Side-chain variants of a minibinder against the response regulatory domain of MtrA

The binder covered a mostly helical patch on the response regulatory domain of MtrA, a DNA-binding response regulator from Mycobacterium tuberculosis. The patch combined exposed hydrophobic side chains with several polar and charged ones, and extended onto neighbouring loops. All structures and outcomes described here were computed by a structure prediction model, and none was tested experimentally.

The target sequence was: RILVVDDDASLAEMLTIVLRGEGFDTAVIGDGTQALTAVRELRPDLVLLDLMLPGMNGIDVCRVLRADSGVPIVMLTAKTDTVDVVLGLESGADDYIMKPFKPKELVARVRARL

The starting design, a 92-residue minibinder, was: PSAEAAFRLVYDAAYAVAEENGVPPETEPSDEERERMGGQVAERLVDVLTYDDLFAAHDEVKKRAGGMPPAFVRFMERAIRVTLYRAFRQGG

Backbone model:
């Protein structure tokens, strides 16, 4: 099961279509403040986490999740931002994928972390 | 095609479908119109755009959203999702 945390509902649904087509069960939340509860309740095998969330920064979400769980976290980022990538890795993210991402690359990185 | 080319193809298909259905770009379609028109756009795109193209087009729609009527932005976003869904059913 893959948990998608992204406030862009349209993109999240597109990700769901691709991931379900590859055989993954998926769930989506648009609110990073609910991410810890969702991880505890759904027990996902991997989290796709958008770096740029309204309200709670995706880096902060990653830090909170890592403190509570060893679940693989792959972050989604818009273009290269070296500072944000470094902070994300220091917060415990396992990998990054840049937008606009290629669906086959996304799936390959997800499989590599399962 | 490039992200710009993928966006143009989606835009042109969406505009043509909206025109054919008598729904101005600034007008929110009904739920029935939205489903029908989304499918009509998808029929035009499913054999033309790859998954990569659809994700690239979505990113371009977001970048350009401020220059388009919000109702049309939502229509384009839905049309992209319908196209992606149908491509999965066809390509497995």
């Amino acid at each position: 099961r893959i948990l998608v945390v992204d406030d862009d509902a349209s993109l999240a649904e597109m990700l769901t279509i691709v991931l379900r087509g590859e055989g993954f069960d998926t769930a989506v939340i648009g609110d990073g403040t609910q991410a810890l509860t969702a991880v505890r309740e759904l027990r996902p095998d991997l989290v796709l986490l958008d770096l740029m969330l309204p309200g709670m920064n995706g880096i902060d979400v990653c830090r909170v999740l890592r403190a509570d769980s060893g679940v693989p976290i792959v972050m989604l980022t818009a273009k290269t931002d070296t500072v944000d990538v470094v902070l994300g890795l220091e917060s415990g993210a396992d990998d990054y994928i840049m937008k606009p991402f290629k669906p086959k690359e996304l799936v390959a990185r997800v499989r590599a972390r399962l | 095609p490039s992200a710009e080319a993928a966006f143009r193809l989606v835009y042109d298909a969406a505009y043509a479908v909206a025109e054919e259905n008598g729904v101005p770009p600034e007008t929110e379609p009904s739920d029935e119109e939205r489903e029908r028109m989304g499918g009509q756009v998808a029929e035009r795109l499913v054999d033309v755009l790859t998954y990569d193209d659809l994700f690239a087009a979505h990113d371009e729609v977001k970048k350009r959203a401020g220059g388009m009527p919000p109702a049309f932005v939502r229509f384009m976003e839905r049309a992209i999702r319908v196209t992606l869904y149908r491509a999965f059913r066809q390509g497995g």

On the target, Ser10, Leu11, Glu13, Met14, Leu15, Ile17 and Val18 formed a helical stretch, Asp8 and Lys99 to Lys102 lay in loops, and Pro103 belonged to another helix. The binder met this surface with its third and fourth helices. Each variant was made from the best design so far, called the incumbent, and compared with it. All swaps refer to binder residues.

The first variant, Arg81Trp/Phe88Leu in the fourth helix, was computed to be unfavorable. Arg81 had hydrogen-bonded to target Ser10, formed a salt bridge with Glu13 and lain against Met14, while Phe88 had covered target Ile17, Val18 and Gly21. The variant could not be placed reliably on the target, and the effects of the two swaps could not be separated.

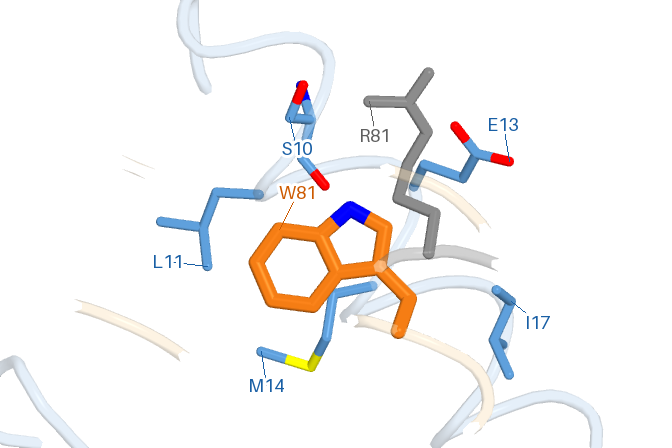
Arg81Trp is shown with the old side chain in gray, the new one in orange and target residues, including Ser10, Glu13 and Met14, in blue. Each close-up shows one of several predicted models, with close polar atoms joined by dashes; the text follows the consensus of the predictions, so the two can differ.

Phe55Tyr/Phe88Trp also had lower predicted affinity. Phe55, in the third helix, had sat among target Leu11, Met14, Val18, Phe101 and Pro103. A hydroxyl may have been costly to bury there, or tryptophan too bulky at position 88, but no dependable complex emerged to distinguish these possibilities.

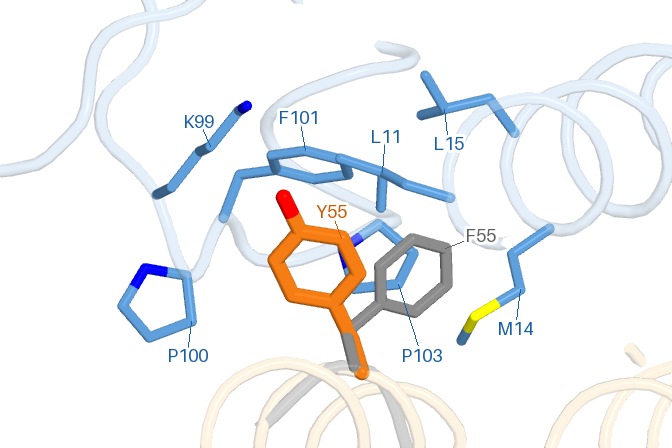
Phe55Tyr is overlaid on the incumbent's pose, among target residues including Leu11, Met14, Phe101 and Pro103.

With Leu84Arg, predicted affinity was lower and the binding geometry uncertain. Leu84 had reached from the fourth helix to target Met14, Ile17 and Val18. These nonpolar side chains offer nothing to compensate a buried charge, which probably counted against arginine.

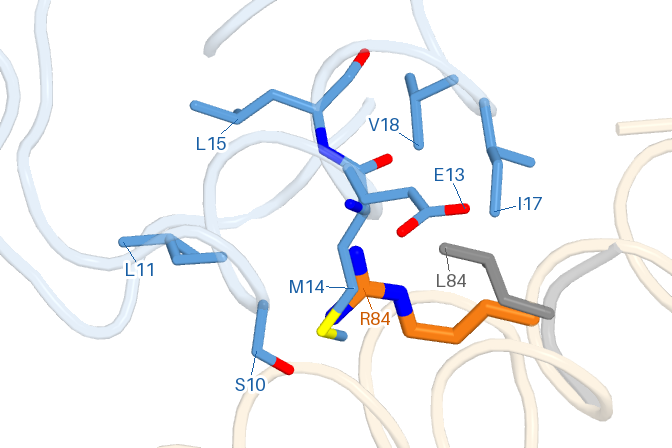
Leu84Arg is superimposed on the incumbent's pose near target Met14, Ile17 and Val18.

The adjacent third-helix swaps Leu54Val/Phe55Asn were computed to be unfavorable and gave no well-defined complex. Leu54 had only grazed target Met14, whereas Phe55 had occupied the hydrophobic centre of the site. Exchanging that ring for a small polar amide was the likelier cause, although neither swap was tested alone.

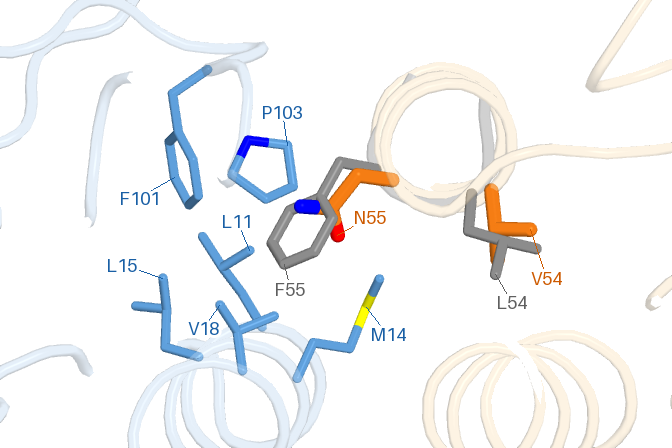
Leu54Val/Phe55Asn is laid onto the incumbent's pose beside target Leu11, Met14, Val18 and Phe101.

Lys62Leu, further along the third helix, lowered predicted affinity. The lysine had rested against target Asp8 and formed a salt bridge with it. Leucine cannot pair with a carboxylate, a plausible explanation, though its own position was not reliably modelled.

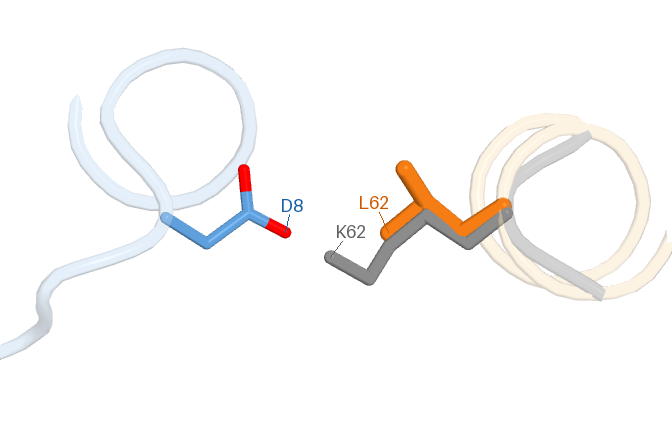
Lys62Leu is overlaid on the incumbent's pose next to target Asp8.

The single swap Arg81Leu was computed to be unfavorable, and the binder's placement was doubtful. Leucine could replace neither arginine's hydrogen bond to target Ser10 nor its salt bridge to Glu13. The loss may have mattered because, in this incumbent, no other binder residue paired with Glu13.

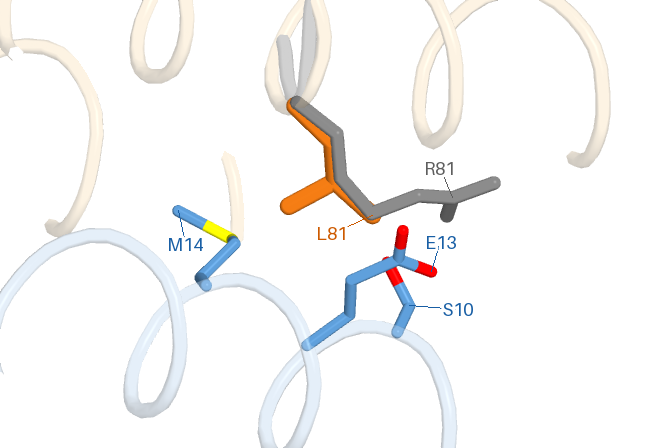
Arg81Leu is superimposed on the incumbent's pose with target Ser10, Glu13 and Met14.

Predicted affinity was likewise lower for Arg81Glu. No trustworthy contacts were obtained, but the swap put an acid where arginine had paired with target Glu13, so attraction presumably gave way to repulsion.

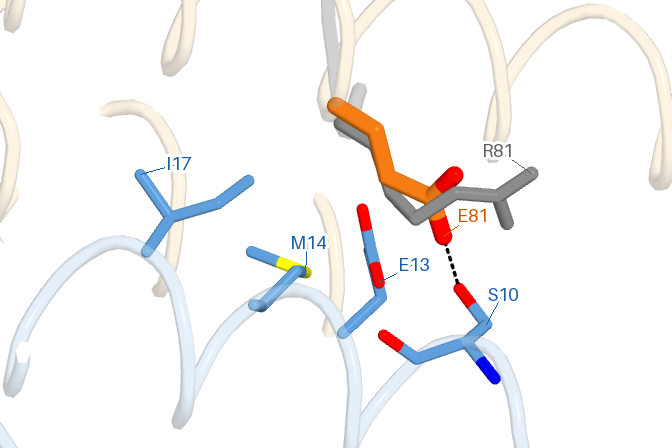
Arg81Glu is shown with target Ser10, Glu13, Met14 and Ile17.

Glu77Arg/Arg81Glu, which exchanged two charges along the fourth helix, was computed to be unfavorable. Glu77 had lain against target Ser10, about a turn from binder Arg81. The complex was poorly defined, and an arginine at position 77 apparently could not make up for the acid at 81, even though net charge was preserved.

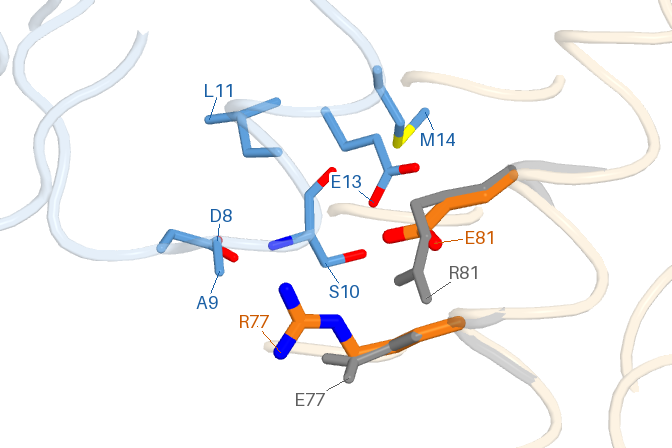
Glu77Arg/Arg81Glu is laid onto the incumbent's pose near target Asp8, Ser10, Glu13 and Met14.

Phe55Asn/Arg81Tyr gave lower predicted affinity, again without a reliable binding mode. It removed both the ring lodged against target Leu11, Met14 and Phe101 and the charge paired with Glu13. Either loss could have been responsible, and the starting design remained the incumbent.

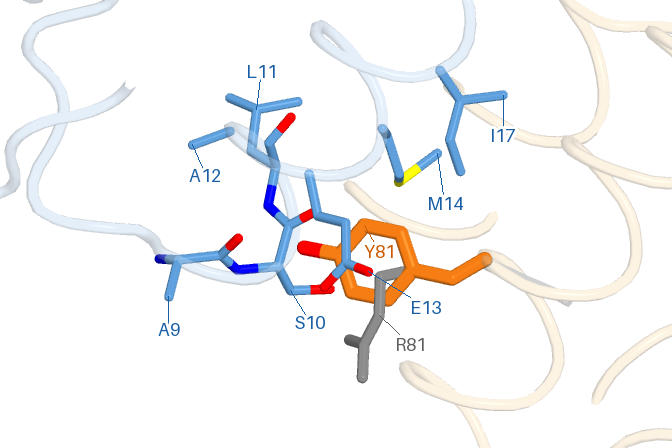
Arg81Tyr is overlaid on the incumbent's pose beside target Ser10, Glu13, Met14 and Ile17.

Tyr85Arg, in the fourth helix, was computed to be favorable. Tyrosine had merely brushed target Ile17, whereas arginine formed a salt bridge with Glu13. Binder Lys62 lost its close packing against target Asp8, but gaining a charge pair from a little-used position seemed to outweigh this. The variant became the incumbent.

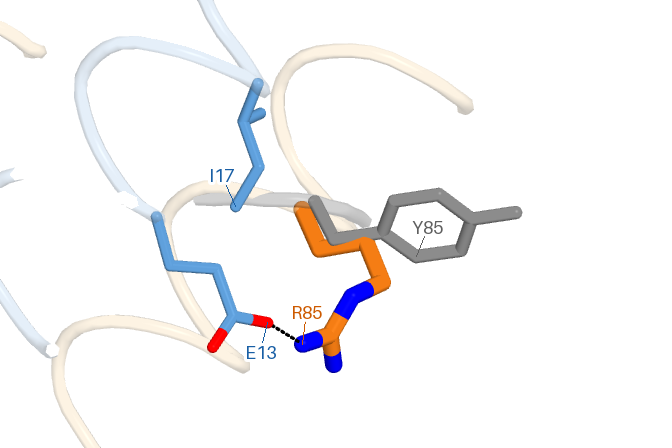
Tyr85Arg is shown with target Glu13 and Ile17.

On that background, Glu77Val lowered predicted affinity and left the docking uncertain. Glutamate had packed against target Ser10, a contact that did not by itself explain the result. Valine's weaker preference for helices, or its poor match to polar surroundings, may have contributed.

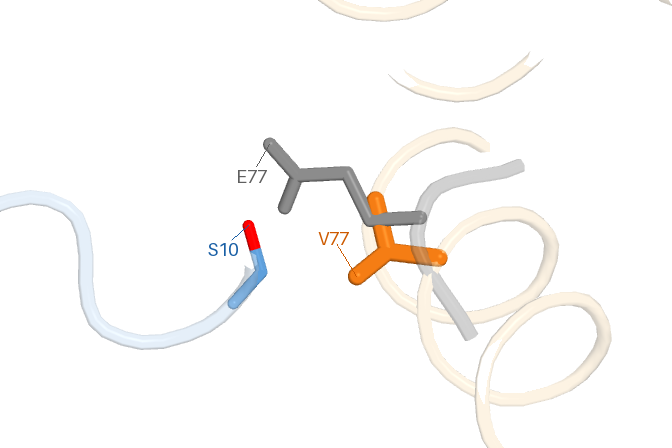
Glu77Val is shown beside target Ser10.

Predicted affinity was higher with Tyr51Glu, and this third-helix swap was carried forward. Tyrosine had rested on target Pro103, which glutamate scarcely reached, so the contacts did not account for the gain. Longer-range attraction to target Lys102 was conceivable, but no salt bridge was seen.

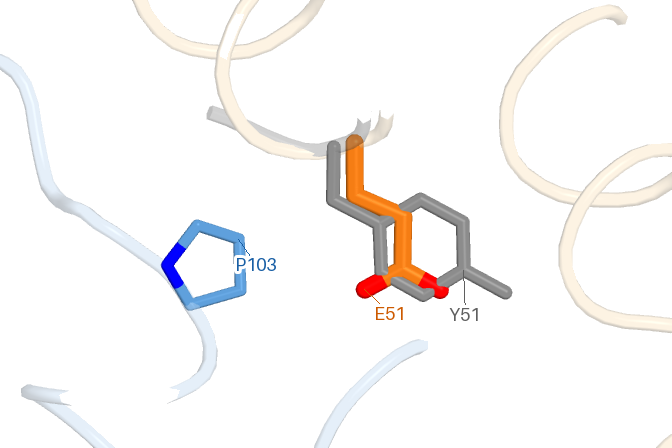
Tyr51Glu is shown beside target Pro103.

Gly91Arg left predicted affinity essentially unchanged and was not retained. At this position, at the end of the fourth helix, neither glycine nor arginine made a persistent contact with the target.

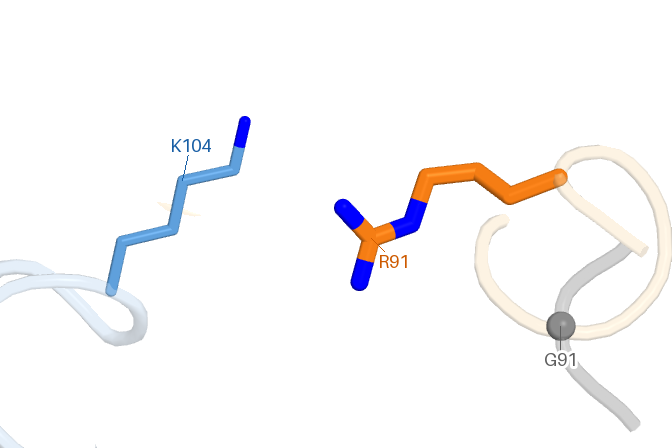
Gly91Arg is shown near target Lys104, with the incumbent laid onto the variant's pose.

Asp52Tyr/Phe55Val was computed to be strongly unfavorable, and no credible complex resulted. In the third helix, Asp52 had lain against target Lys102, while Phe55 had contacted Leu11, Met14, Leu15, Val18, Phe101 and Pro103. Valine is hydrophobic but was probably too small to span these residues, although the swap at position 52 may have shared the blame.

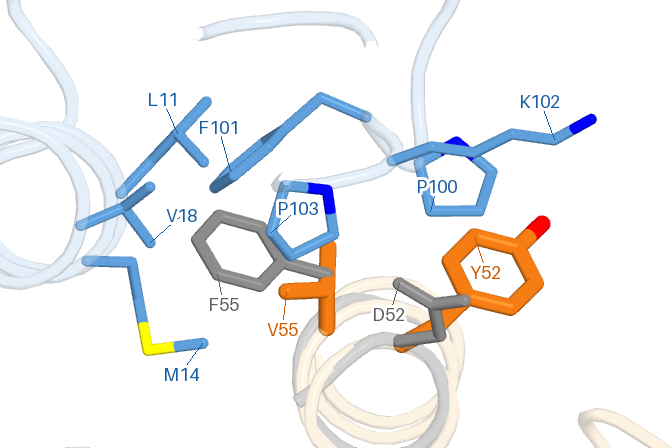
Asp52Tyr/Phe55Val is shown with target residues including Leu11, Met14, Phe101, Lys102 and Pro103.

For Glu51Leu/Arg81Ser, predicted affinity was about the same, and the incumbent stood. Leucine restored packing against target Pro103, while serine gave up arginine's polar bonds and only skimmed Ser10, Glu13, Met14 and Ile17. Elsewhere, salt bridges appeared from binder Arg78 to target Glu13 and from binder Lys62 to target Asp8, the latter having lapsed since the starting design. These gains may have offset the loss of Arg81.

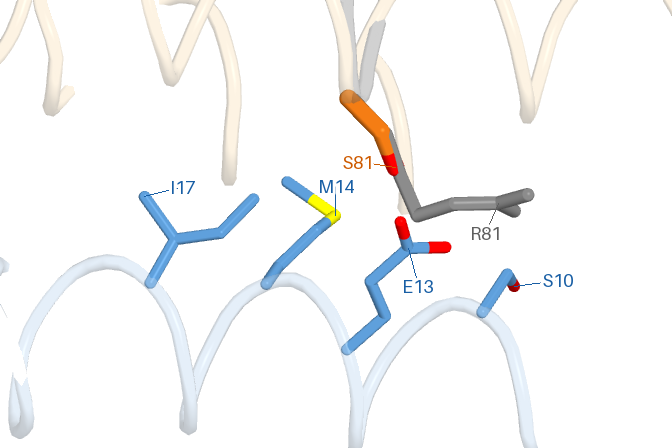
Arg81Ser is shown with target Ser10, Glu13, Met14 and Ile17.

Arg81Val/Gly92Gln was computed to be favorable, and both swaps entered the incumbent. Valine lacked arginine's polar bonds but stayed packed against target Ser10, Glu13 and Met14. Binder Arg78 and Lys62 again gained salt bridges to target Glu13 and Asp8, respectively, and binder His58 moved its hydrogen bond from target Asp8 to Ser10. The terminal residue 92 made no lasting contact before or after, so valine was the likelier contributor, though this was not isolated. With Arg85 and Arg78 now serving target Glu13, position 81 may no longer have needed a charge. That would fit the earlier result for Arg81Leu, made before Arg85 was present, although side-chain shape could also have mattered.

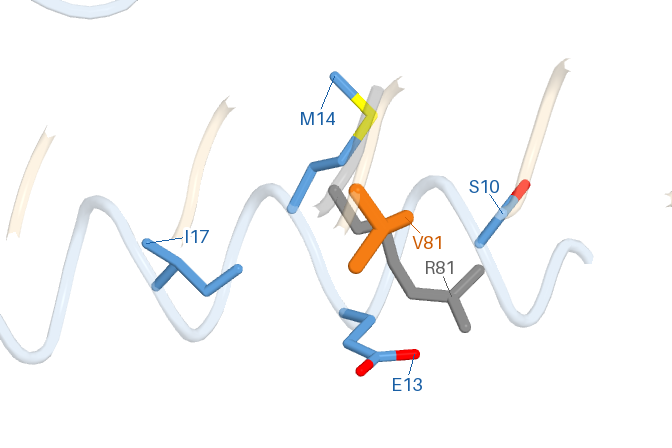
Arg81Val is shown with target Ser10, Glu13, Met14 and Ile17.

Asp59Phe/Phe88Val had higher predicted affinity and was adopted. Asp59, in the third helix, had touched only target Pro100, whereas phenylalanine lay against Leu11, Lys99, Pro100 and Phe101. In the fourth helix, Val88 kept the contact with target Ile17 but gave up Val18 and Gly21. Binder Phe55 regained contact with target Leu15, and binder His58 returned its hydrogen bond to target Asp8 while resting against Ser10. Burial of more nonpolar surface by Phe59 was a reasonable explanation, but the paired swaps could not be credited separately.

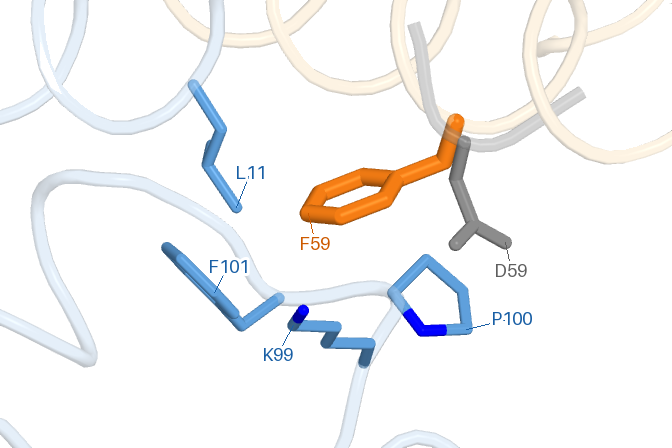
Asp59Phe is shown with target Leu11, Lys99, Pro100 and Phe101.

This variant was the best of the series. It differed from the starting design by Tyr51Glu/Asp59Phe/Arg81Val/Tyr85Arg/Phe88Val/Gly92Gln, its predicted affinity was far higher, and its interface was modelled with confidence.

Its sequence was: PSAEAAFRLVYDAAYAVAEENGVPPETEPSDEERERMGGQVAERLVDVLTEDDLFAAHFEVKKRAGGMPPAFVRFMERAIVVTLRRAVRQGQ

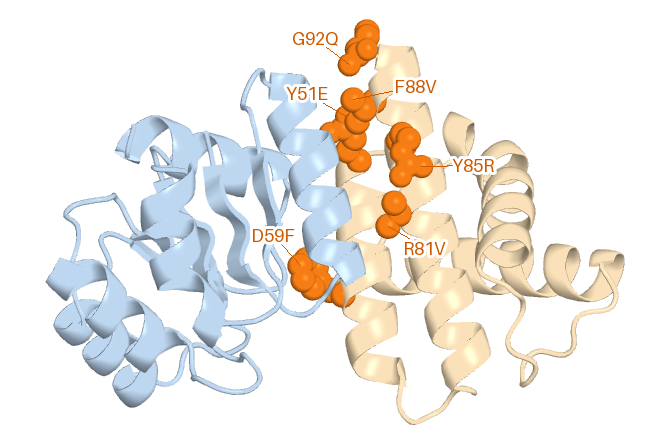
The whole final complex is shown with the target in pale blue, the binder in pale orange and the side chains that differ from the start as orange spheres.

Taken together, the predictions favored a hydrophobic centre bordered by complementary charges. Binder Phe55 lay amid target Leu11, Met14, Leu15, Val18, Phe101 and Pro103, and a second phenylalanine at binder position 59 extended the cover along the target loop. Aliphatic side chains at binder positions 80, 84 and 88 together covered target Met14, Ile17 and Val18. At the border, the favored design met target Asp8 with binder Lys62 and His58, and target Glu13 with binder Arg85 and Arg78. Once those arginines were engaged, a compact valine suited position 81. Glutamate was preferred to tyrosine at binder position 51 and to valine at 77, for reasons the contacts left unclear.

The predictions argued against placing a charge at binder position 84, removing the positive charge at 62, or leaving target Glu13 without a basic partner. They also favored keeping phenylalanine at position 55: every variant with a smaller or more polar residue there was computed to be unfavorable, although each carried a second swap.